Designing an antibody against a surface-adhesin protein E-like domain

A tyrosine on a β-strand, able both to pack against greasy side chains and to hydrogen bond, is the landmark of this site. It belongs to a surface-adhesin protein E-like domain-containing protein from Nitrosomonadales, and our binder is an antibody Fv. Every structure here is predicted, and every effect comes from comparing modelled interfaces, with nothing measured.

Target sequence: MKKLLLILILALMNTNAIAEWTAVKWDHEDGGLTLYVDHATIRKENNRVKMLSLTDFEVIEKNETDLFSSRTQNEFDCEGKKMRQLYYALYSGSMGKGKMEHSNSEHLKWMPVKSGSMEEAMWTIACGKKA

Starting antibody: VH: QVQLVESGGGVVQPGRSLRLSCAASGFTDGDGFYHWVRQAPGKGLEWVAVIGDTPGVDYYTDSVKGRFTISRDNSKNTLYLQMNTLRAEDTAVYYCARAGRVFLLFVGTRFDVWGKGTTVTVSS VL: DIQMTQSPSSLSASVGDRVTITCRASQSIFRFLNWYQQKPGKAPKLLIYAARKLQSGVPSRFSGSGSGTDFTLTISSLQPEDFATYYCQQSETMSWTFGGGTKVEIK

Predicted complex (target, then binder):
């Protein structure tokens, strides 16, 4: 079952279907990447929310890793203001396109969401909060 | 220039406690992650613990979980490693290290600033 | 945990020689691999990150290559100051495992 769920998640992230990526801004944003979320991937279950995000790297990250973008599934604890990464995949093209070069589905530990961060921007959208 | 200086090492008996310090200077501590990495005599490097600048962001290697606590005093720009219930296998040089800003959370972590180390010897 | 296997554990070479050190990960880490140099009694020094990117201030005789599970550090023309132990370190996931090290001795 866990293997089938992982395969399904990876297949959805590898489709050529047009995702509705919405650009996200946050305080103290620096250059070199743009964050997107796909509102259609928001799945709420009580106080927990899962959502896909995309980080599109510009010139700097291409020079470091030869990667253009990553897709990440995160889970958010809305009352506790925490999040954890469930899975990520790295792509050779912009906007989650091109070859999927690497993925990892190891769940990270829950982490507090820091004010002003990219993580807070995602948490706010996922949980329907006002920052 | 980023600089890290460790202190607090020494010789202690098994079961005792020791607190290491790492004074950081010359950089902004906004989103940085700080680590302890150790090296047993004649052995390789082993990651021990990491702390971020937000409370509750601390992680440990399995062999020290429940015995070691990493913490930070932002007013002093100093990290600590509280080492309780010390064992002979904890004998090592302990390095404080800073990870540069990373590609994704923890992915691409590299230790680009190191202290000179402080030695902990646990022996009867 | 991702295990990192370095080889050889030690080697001897002459000044001017081309030296190659290998590192193998127990699972794919893409290009998330770093190389460090450590001289006796000193802290490690970052040489290479992201498998092949040279850290600022590191001489161009050092280079890295590889992706997936197999990685190589190359010193194109060994210098007397390159006598050291070299470590690889995976940076794909937490525990950030180091290899066992390769001691390079000058003949």
């Amino acid at each position: 079952m866990k293997k089938l769920l992982l395969i399904l998640i990876l297949a959805l992230m590898n489709t050529n279907a047009i995702a509705e990526w919405t650009a996200v801004k946050w305080d103290h944003e620096d250059g070199g990447l743009t964050l997107y979320v796909d509102h259609a991937t928001i799945r709420k279950e009580n106080n927990r929310v899962k959502m896909l995000s995309l980080t599109d790297f510009e010139v700097i990250e291409k020079n470091e890793t030869d990667l253009f973008s990553s897709r990440t599934q995160n889970e958010f604890d809305c009352e506790g203001k925490k999040m954890r990464q469930l899975y990520y995949a790295l792509y050779s093209g912009s906007m989650g396109k091109g070859k999927m070069e690497h993925s990892n589905s190891e769940h990270l530990k829950w982490m507090p969401v820091k004010s002003g961060s990219m993580e807070e921007a995602m948490w706010t959208i996922a949980c329907g909060k006002k920052a | 220039q980023v600089q890290l200086v460790e202190s607090g090492g020494g010789v202690v008996q098994p079961g005792r406690s020791l607190r290491l310090s790492c004074a950081a200077s010359g950089f902004t501590d906004g989103d940085g992650f700080y680590h302890w990495v150790r090296q047993a005599p004649g052995k390789g490097l082993e990651w021990v613990a990491v702390i971020g600048d937000t409370p509750g962001v601390d992680y440990y290697t399995d062999s020290v979980k429940g015995r070691f606590t990493i913490s930070r005093d932002n007013s002093k720009n100093t990290l600590y490693l509280q080492m309780n219930t010390l064992r002979a296998e904890d004998t090592a040089v302990y390095y404080c290290a800073r990870a540069g800003r990373v590609f994704l959370l923890f992915v691409g972590t590299r230790f680009d600033v190191w202290g000179k180390g402080t030695t902990v010897t646990v022996s009867s | 945990d991702i295990q990192m296997t370095q080889s050889p554990s030690s080697l001897s070479a002459s000044v001017g020689d081309r030296v190659t050190i290998t590192c193998r990960a127990s699972q794919s880490i893409f290009r998330f691999l770093n190389w460090y140099q450590q001289k006796p009694g000193k802290a490690p020094k970052l040489l290479i990150y992201a498998a092949r990117k040279l850290q600022s201030g590191v001489p161009s005789r050092f280079s890295g290559s590889g992706s997936g599970t197999d990685f190589t550090l190359t010193i194109s023309s060994l210098q007397p100051e390159d006598f050291a132990t070299y470590y690889c370190q995976q940076s794909e996931t937490m525990s950030w495992t180091f290899g066992g090290g390769t001691k390079v001795e000058i003949k």

Antibody residues are marked HC or LC for the heavy or light chain and numbered sequentially along each, while unmarked residues are the target's. The tyrosine is Y88, and at the start it touches HC L104 and HC V107 and hydrogen bonds to LC E92. Nearby are the hydrophobic F57, L67 and L90. One flanking loop carries the acidic E64 and D66, and another runs from E106 through M111 to K114.

We begin with LC F30K, in CDR-L1, which sharply reduces predicted binding. The phenylalanine lies against L67, E101 and H102, whereas with lysine the complex cannot be placed reliably. There are no new contacts to interpret, but a flexible, charged chain is probably a poor replacement for a broad ring next to a leucine.

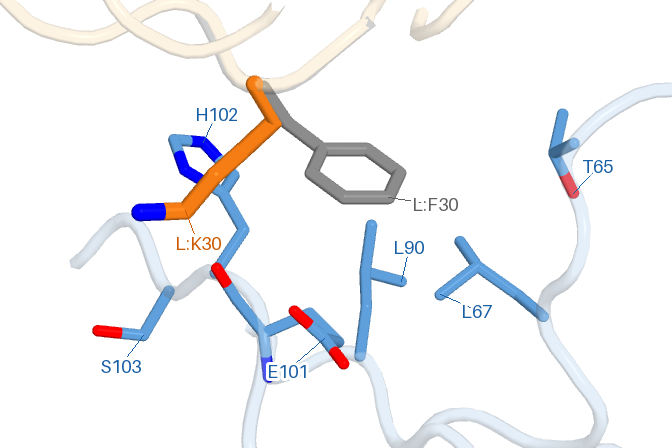
LC F30K laid onto the earlier pose near L67, E101 and H102, with the old side chain gray, the new one orange and target residues blue. The close-ups each come from a single predicted structure, whose polar contacts are dashed; the text goes by what most predictions agree on, which may be fewer bonds.

With HC V102T, in CDR-H3, predicted affinity increases. The valine has no consistent partner, while the threonine rests against E64. The two are nearly the same size, and a hydroxyl may suit an acidic neighbor better than a methyl does, although no hydrogen bond appears. The gain comes even though LC R31 loses its salt bridge to D66 and HC K65 approaches the like-charged K109. We carry this substitution forward.

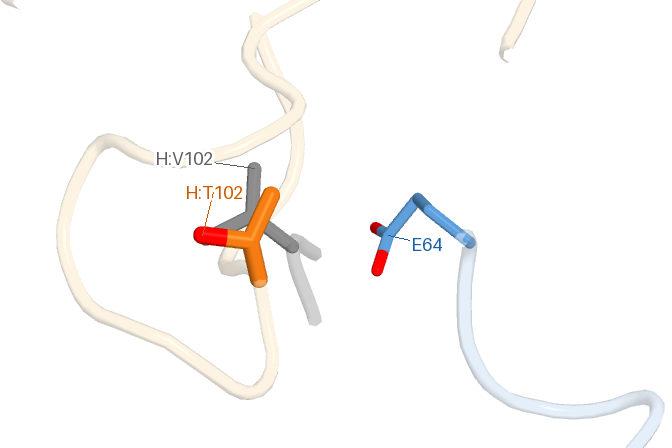
HC V102T beside E64.

HC Y59R/F103N is computed to be strongly unfavorable relative to that design. In CDR-H2, HC Y59 packs on K109 and hydrogen bonds to the backbone of W110, but the arginine only grazes E106. In CDR-H3, HC F103 contacts L33, F57 and N63, and the asparagine keeps the first two. Putting a positive charge near a lysine could be costly, as could putting a small amide against hydrophobic residues, and we cannot separate the two.

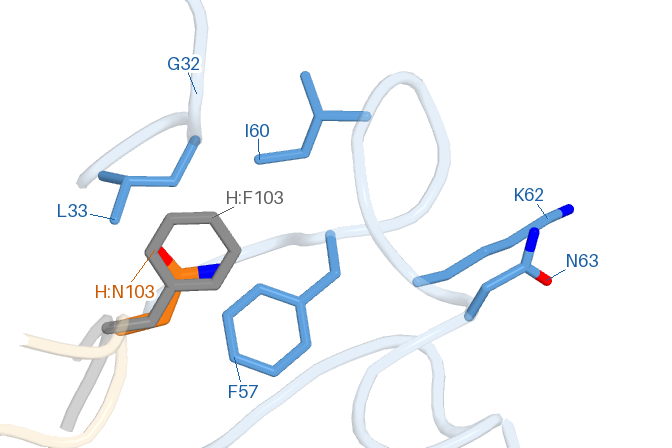
HC F103N with L33, F57 and N63.

The pair HC D53S/R101P is expected to hurt. HC D53, in CDR-H2, forms a salt bridge with K114, which the neutral serine hardly reaches. The proline removes the positive charge that HC R101 holds near the same lysine, and finds no partner itself. Any relief from repulsion seems to be outweighed, perhaps by the lost salt bridge or by proline constraining CDR-H3.

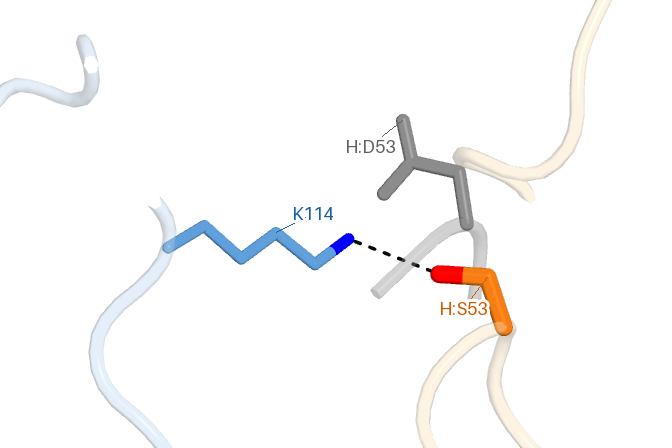
HC D53S next to K114.

Predicted affinity decreases steeply with HC F106P. This CDR-H3 phenylalanine packs on M111, and proline manages only a glancing contact with L108. HC Y59 also loses its backbone hydrogen bond, and LC F30 comes away from T65 and L90. Such scattered losses suggest that proline disturbs the loop's shape as well as removing a ring.

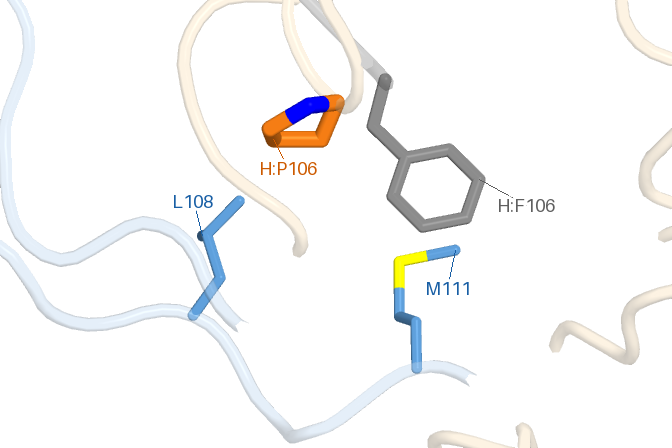
HC F106P near L108 and M111.

For LC F30P/E92F, predicted binding is greatly reduced. In the best design so far, LC F30 covers T65, L67, L90 and H102, of which proline retains just L67. LC E92, in CDR-L3, hydrogen bonds to Y88, H102 and N104. A phenylalanine there packs on L90 and H102 but cannot make those bonds, and the antibody shifts on the target. Either substitution could be responsible, though the result agrees with the earlier cost of replacing LC F30.

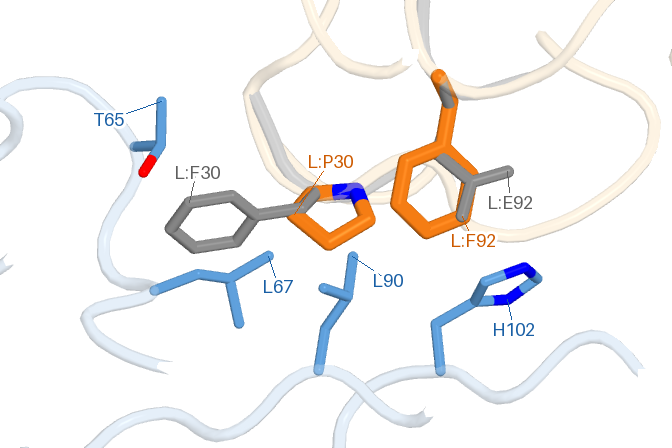
LC F30P/E92F near T65, L67, L90 and H102, with the old binder laid onto the new pose.

HC V107Y, in CDR-H3, is computed to be unfavorable. The tyrosine packs on Y88 just as the valine does and gains no further partner. Meanwhile HC L104 loses Y88, and LC F30 loses T65 and L90. In this setting the larger ring appears to displace its neighbors without making up for them, so the valine stays.

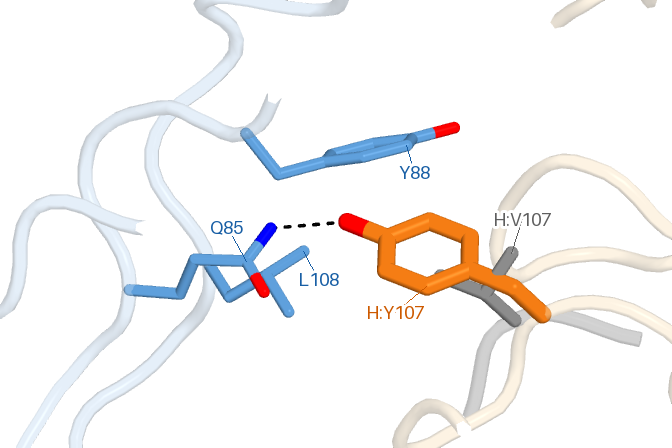
HC V107Y with Q85, Y88 and L108.

HC Y59D/L105K leaves predicted binding essentially unchanged. The aspartate still touches K109 but gives up the tyrosine's hydrogen bond to the W110 backbone. In CDR-H3, the lysine keeps the leucine's contact with M111, presumably through its aliphatic stem, and adds a salt bridge to E119. A gain may be cancelling a loss, or both may matter little. Neither is kept.

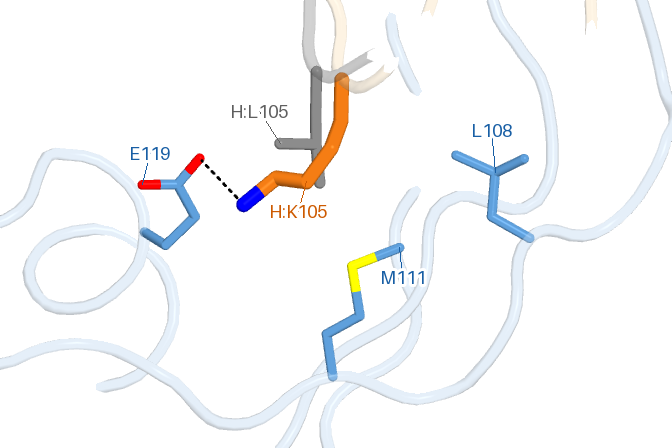
HC L105K with L108, M111 and E119.

Combining HC G56L with LC R52M lowers predicted affinity. The CDR-H2 glycine just brushes P112, and leucine makes no lasting contact in its place. In CDR-L2, methionine barely reaches D66, with which the arginine forms a salt bridge, and HC Y59 again loses its backbone bond. The missing charge pair is a plausible cause, but so is taking a glycine out of a loop.

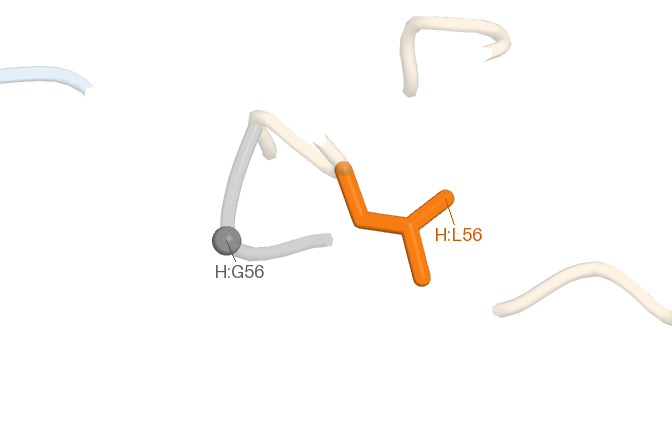
HC G56L, with the old binder laid onto the new pose and no target residue close enough to draw.

HC L104F with LC R52K is expected to weaken binding. The phenylalanine extends the leucine's contact with Y88 to S70 and L90, and the lysine preserves the salt bridge to D66. LC F30 slips off T65, but otherwise the contacts look as good or better and do not explain the result. Touching more residues need not mean fitting better.

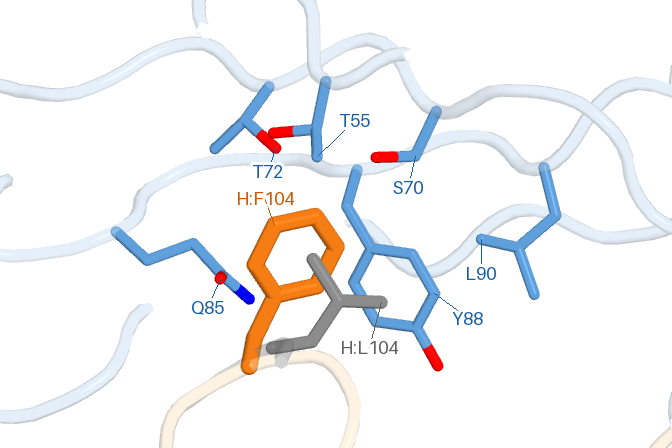
HC L104F among S70, Y88 and L90.

LC E92D reduces predicted binding. Aspartate keeps the hydrogen bonds to Y88, H102 and N104, but it lacks the glutamate's packing on N104, and HC F106 leaves M111. Being one methylene shorter, it may need a small adjustment of the interface that nothing here compensates for.

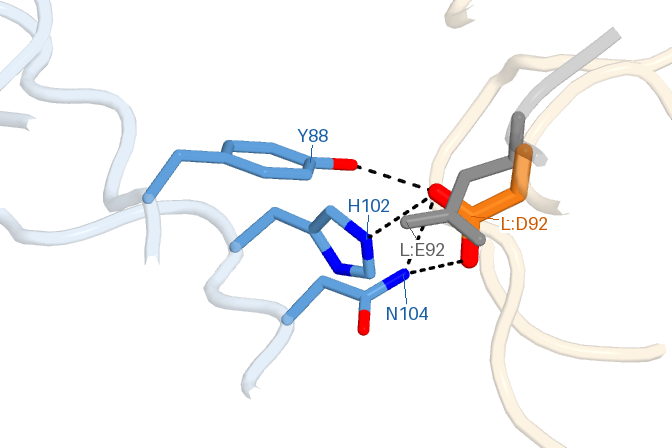
LC E92D with Y88, H102 and N104.

When HC V107Y and LC E92D are made together, predicted binding is improved. Where the valine touches only Y88, the tyrosine now also packs on E106 and L108 and hydrogen bonds to both the side chain and backbone of E106. The aspartate holds its three partners, packs on H102 and adds a backbone hydrogen bond to N104. Around them, LC M94 bonds to E106 through its backbone, and HC D58 and HC Y59 bond to K109, the latter leaving W110.

Each substitution alone is predicted to hurt on this same background, so the benefit belongs to the pair. Both touch Y88, and the shorter acid may let the interface settle so that the larger ring reaches the E106 loop. Both join HC V102T in the best design so far.

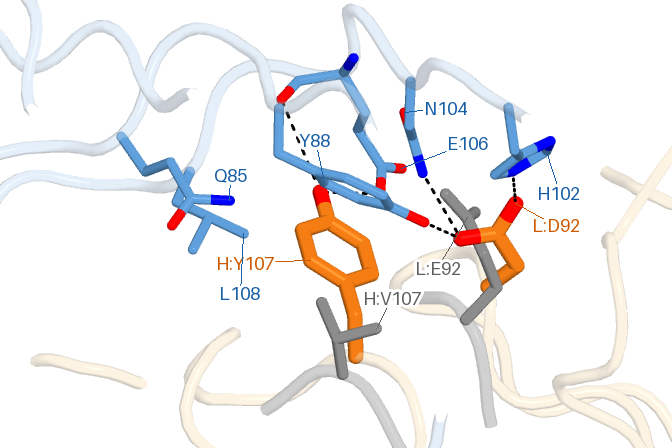
HC V107Y and LC E92D with Y88, H102, N104, E106 and L108.

On that background, HC D53V/F103I brings a large decrease in predicted affinity. Valine abandons the salt bridge to K114. The phenylalanine, now against T55, F57, N63 and T65, gives way to an isoleucine that touches L33 and E61 instead. The pose moves, HC T102 leaves E64, and HC Y107 loses its bond to the E106 backbone. Both positions have figured in earlier unfavorable pairs, but neither has been changed alone.

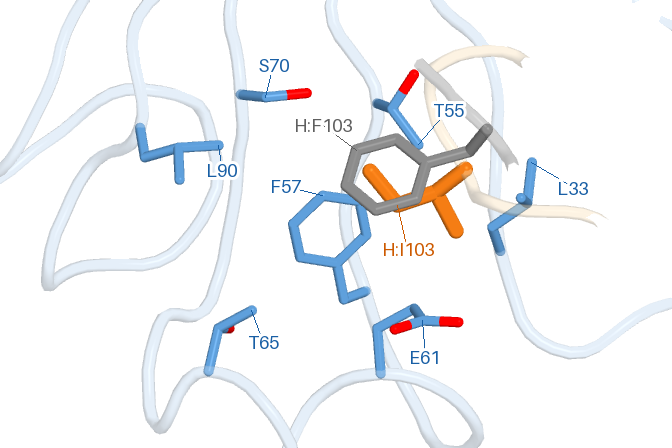
HC F103I with L33, T55, F57, E61 and T65.

HC R110Y with LC T93S makes no appreciable difference to predicted binding. The CDR-H3 arginine's salt bridge to E64 disappears, and the tyrosine has no regular partner. In CDR-L3, serine skims E106 much as threonine does. The salt bridge seems dispensable, possibly because HC T102 and LC K53 also contact E64. We keep the existing residues.

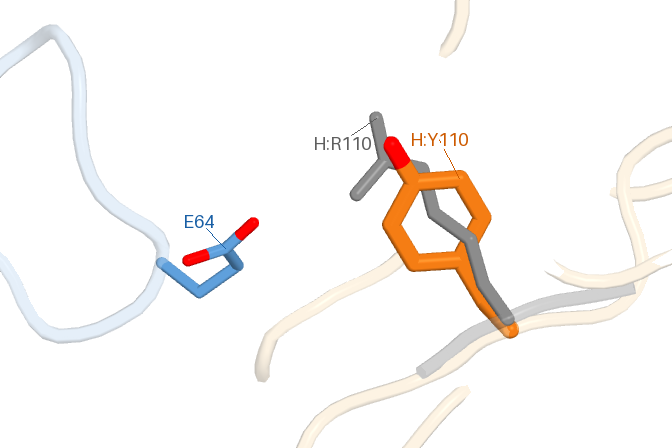
HC R110Y near E64.

The best design overall carries HC V102T/V107Y and LC E92D. Its interface is modelled with confidence, and its predicted binding is much better than that of the starting antibody.

Final antibody: VH: QVQLVESGGGVVQPGRSLRLSCAASGFTDGDGFYHWVRQAPGKGLEWVAVIGDTPGVDYYTDSVKGRFTISRDNSKNTLYLQMNTLRAEDTAVYYCARAGRTFLLFYGTRFDVWGKGTTVTVSS VL: DIQMTQSPSSLSASVGDRVTITCRASQSIFRFLNWYQQKPGKAPKLLIYAARKLQSGVPSRFSGSGSGTDFTLTISSLQPEDFATYYCQQSDTMSWTFGGGTKVEIK

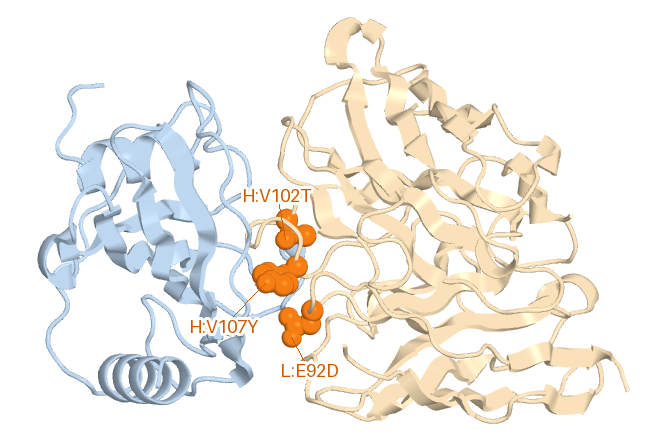
The final complex, with the target pale blue, the antibody pale orange and the side chains that differ from the start as orange spheres.

For this target, the predictions favor a hydrophobic center held by specific polar contacts. They favor an acid at LC 92 to engage Y88, H102 and N104, best as aspartate paired with a tyrosine at HC 107 that reaches E106 and L108. They also favor phenylalanine at LC 30 over L67 and L90, and threonine at HC 102 beside E64. With less certainty, since these changed only in pairs, they support phenylalanine at HC 103 against F57, leucine at HC 104 against Y88, aspartate at HC 53 for K114 and arginine at LC 52.

HC 59, HC 105, HC 110 and LC 93 appear to tolerate some change. The predictions argue against lysine at LC 30, proline at HC 106 or in the other loop positions tried, and taking only half of the tyrosine and aspartate pair.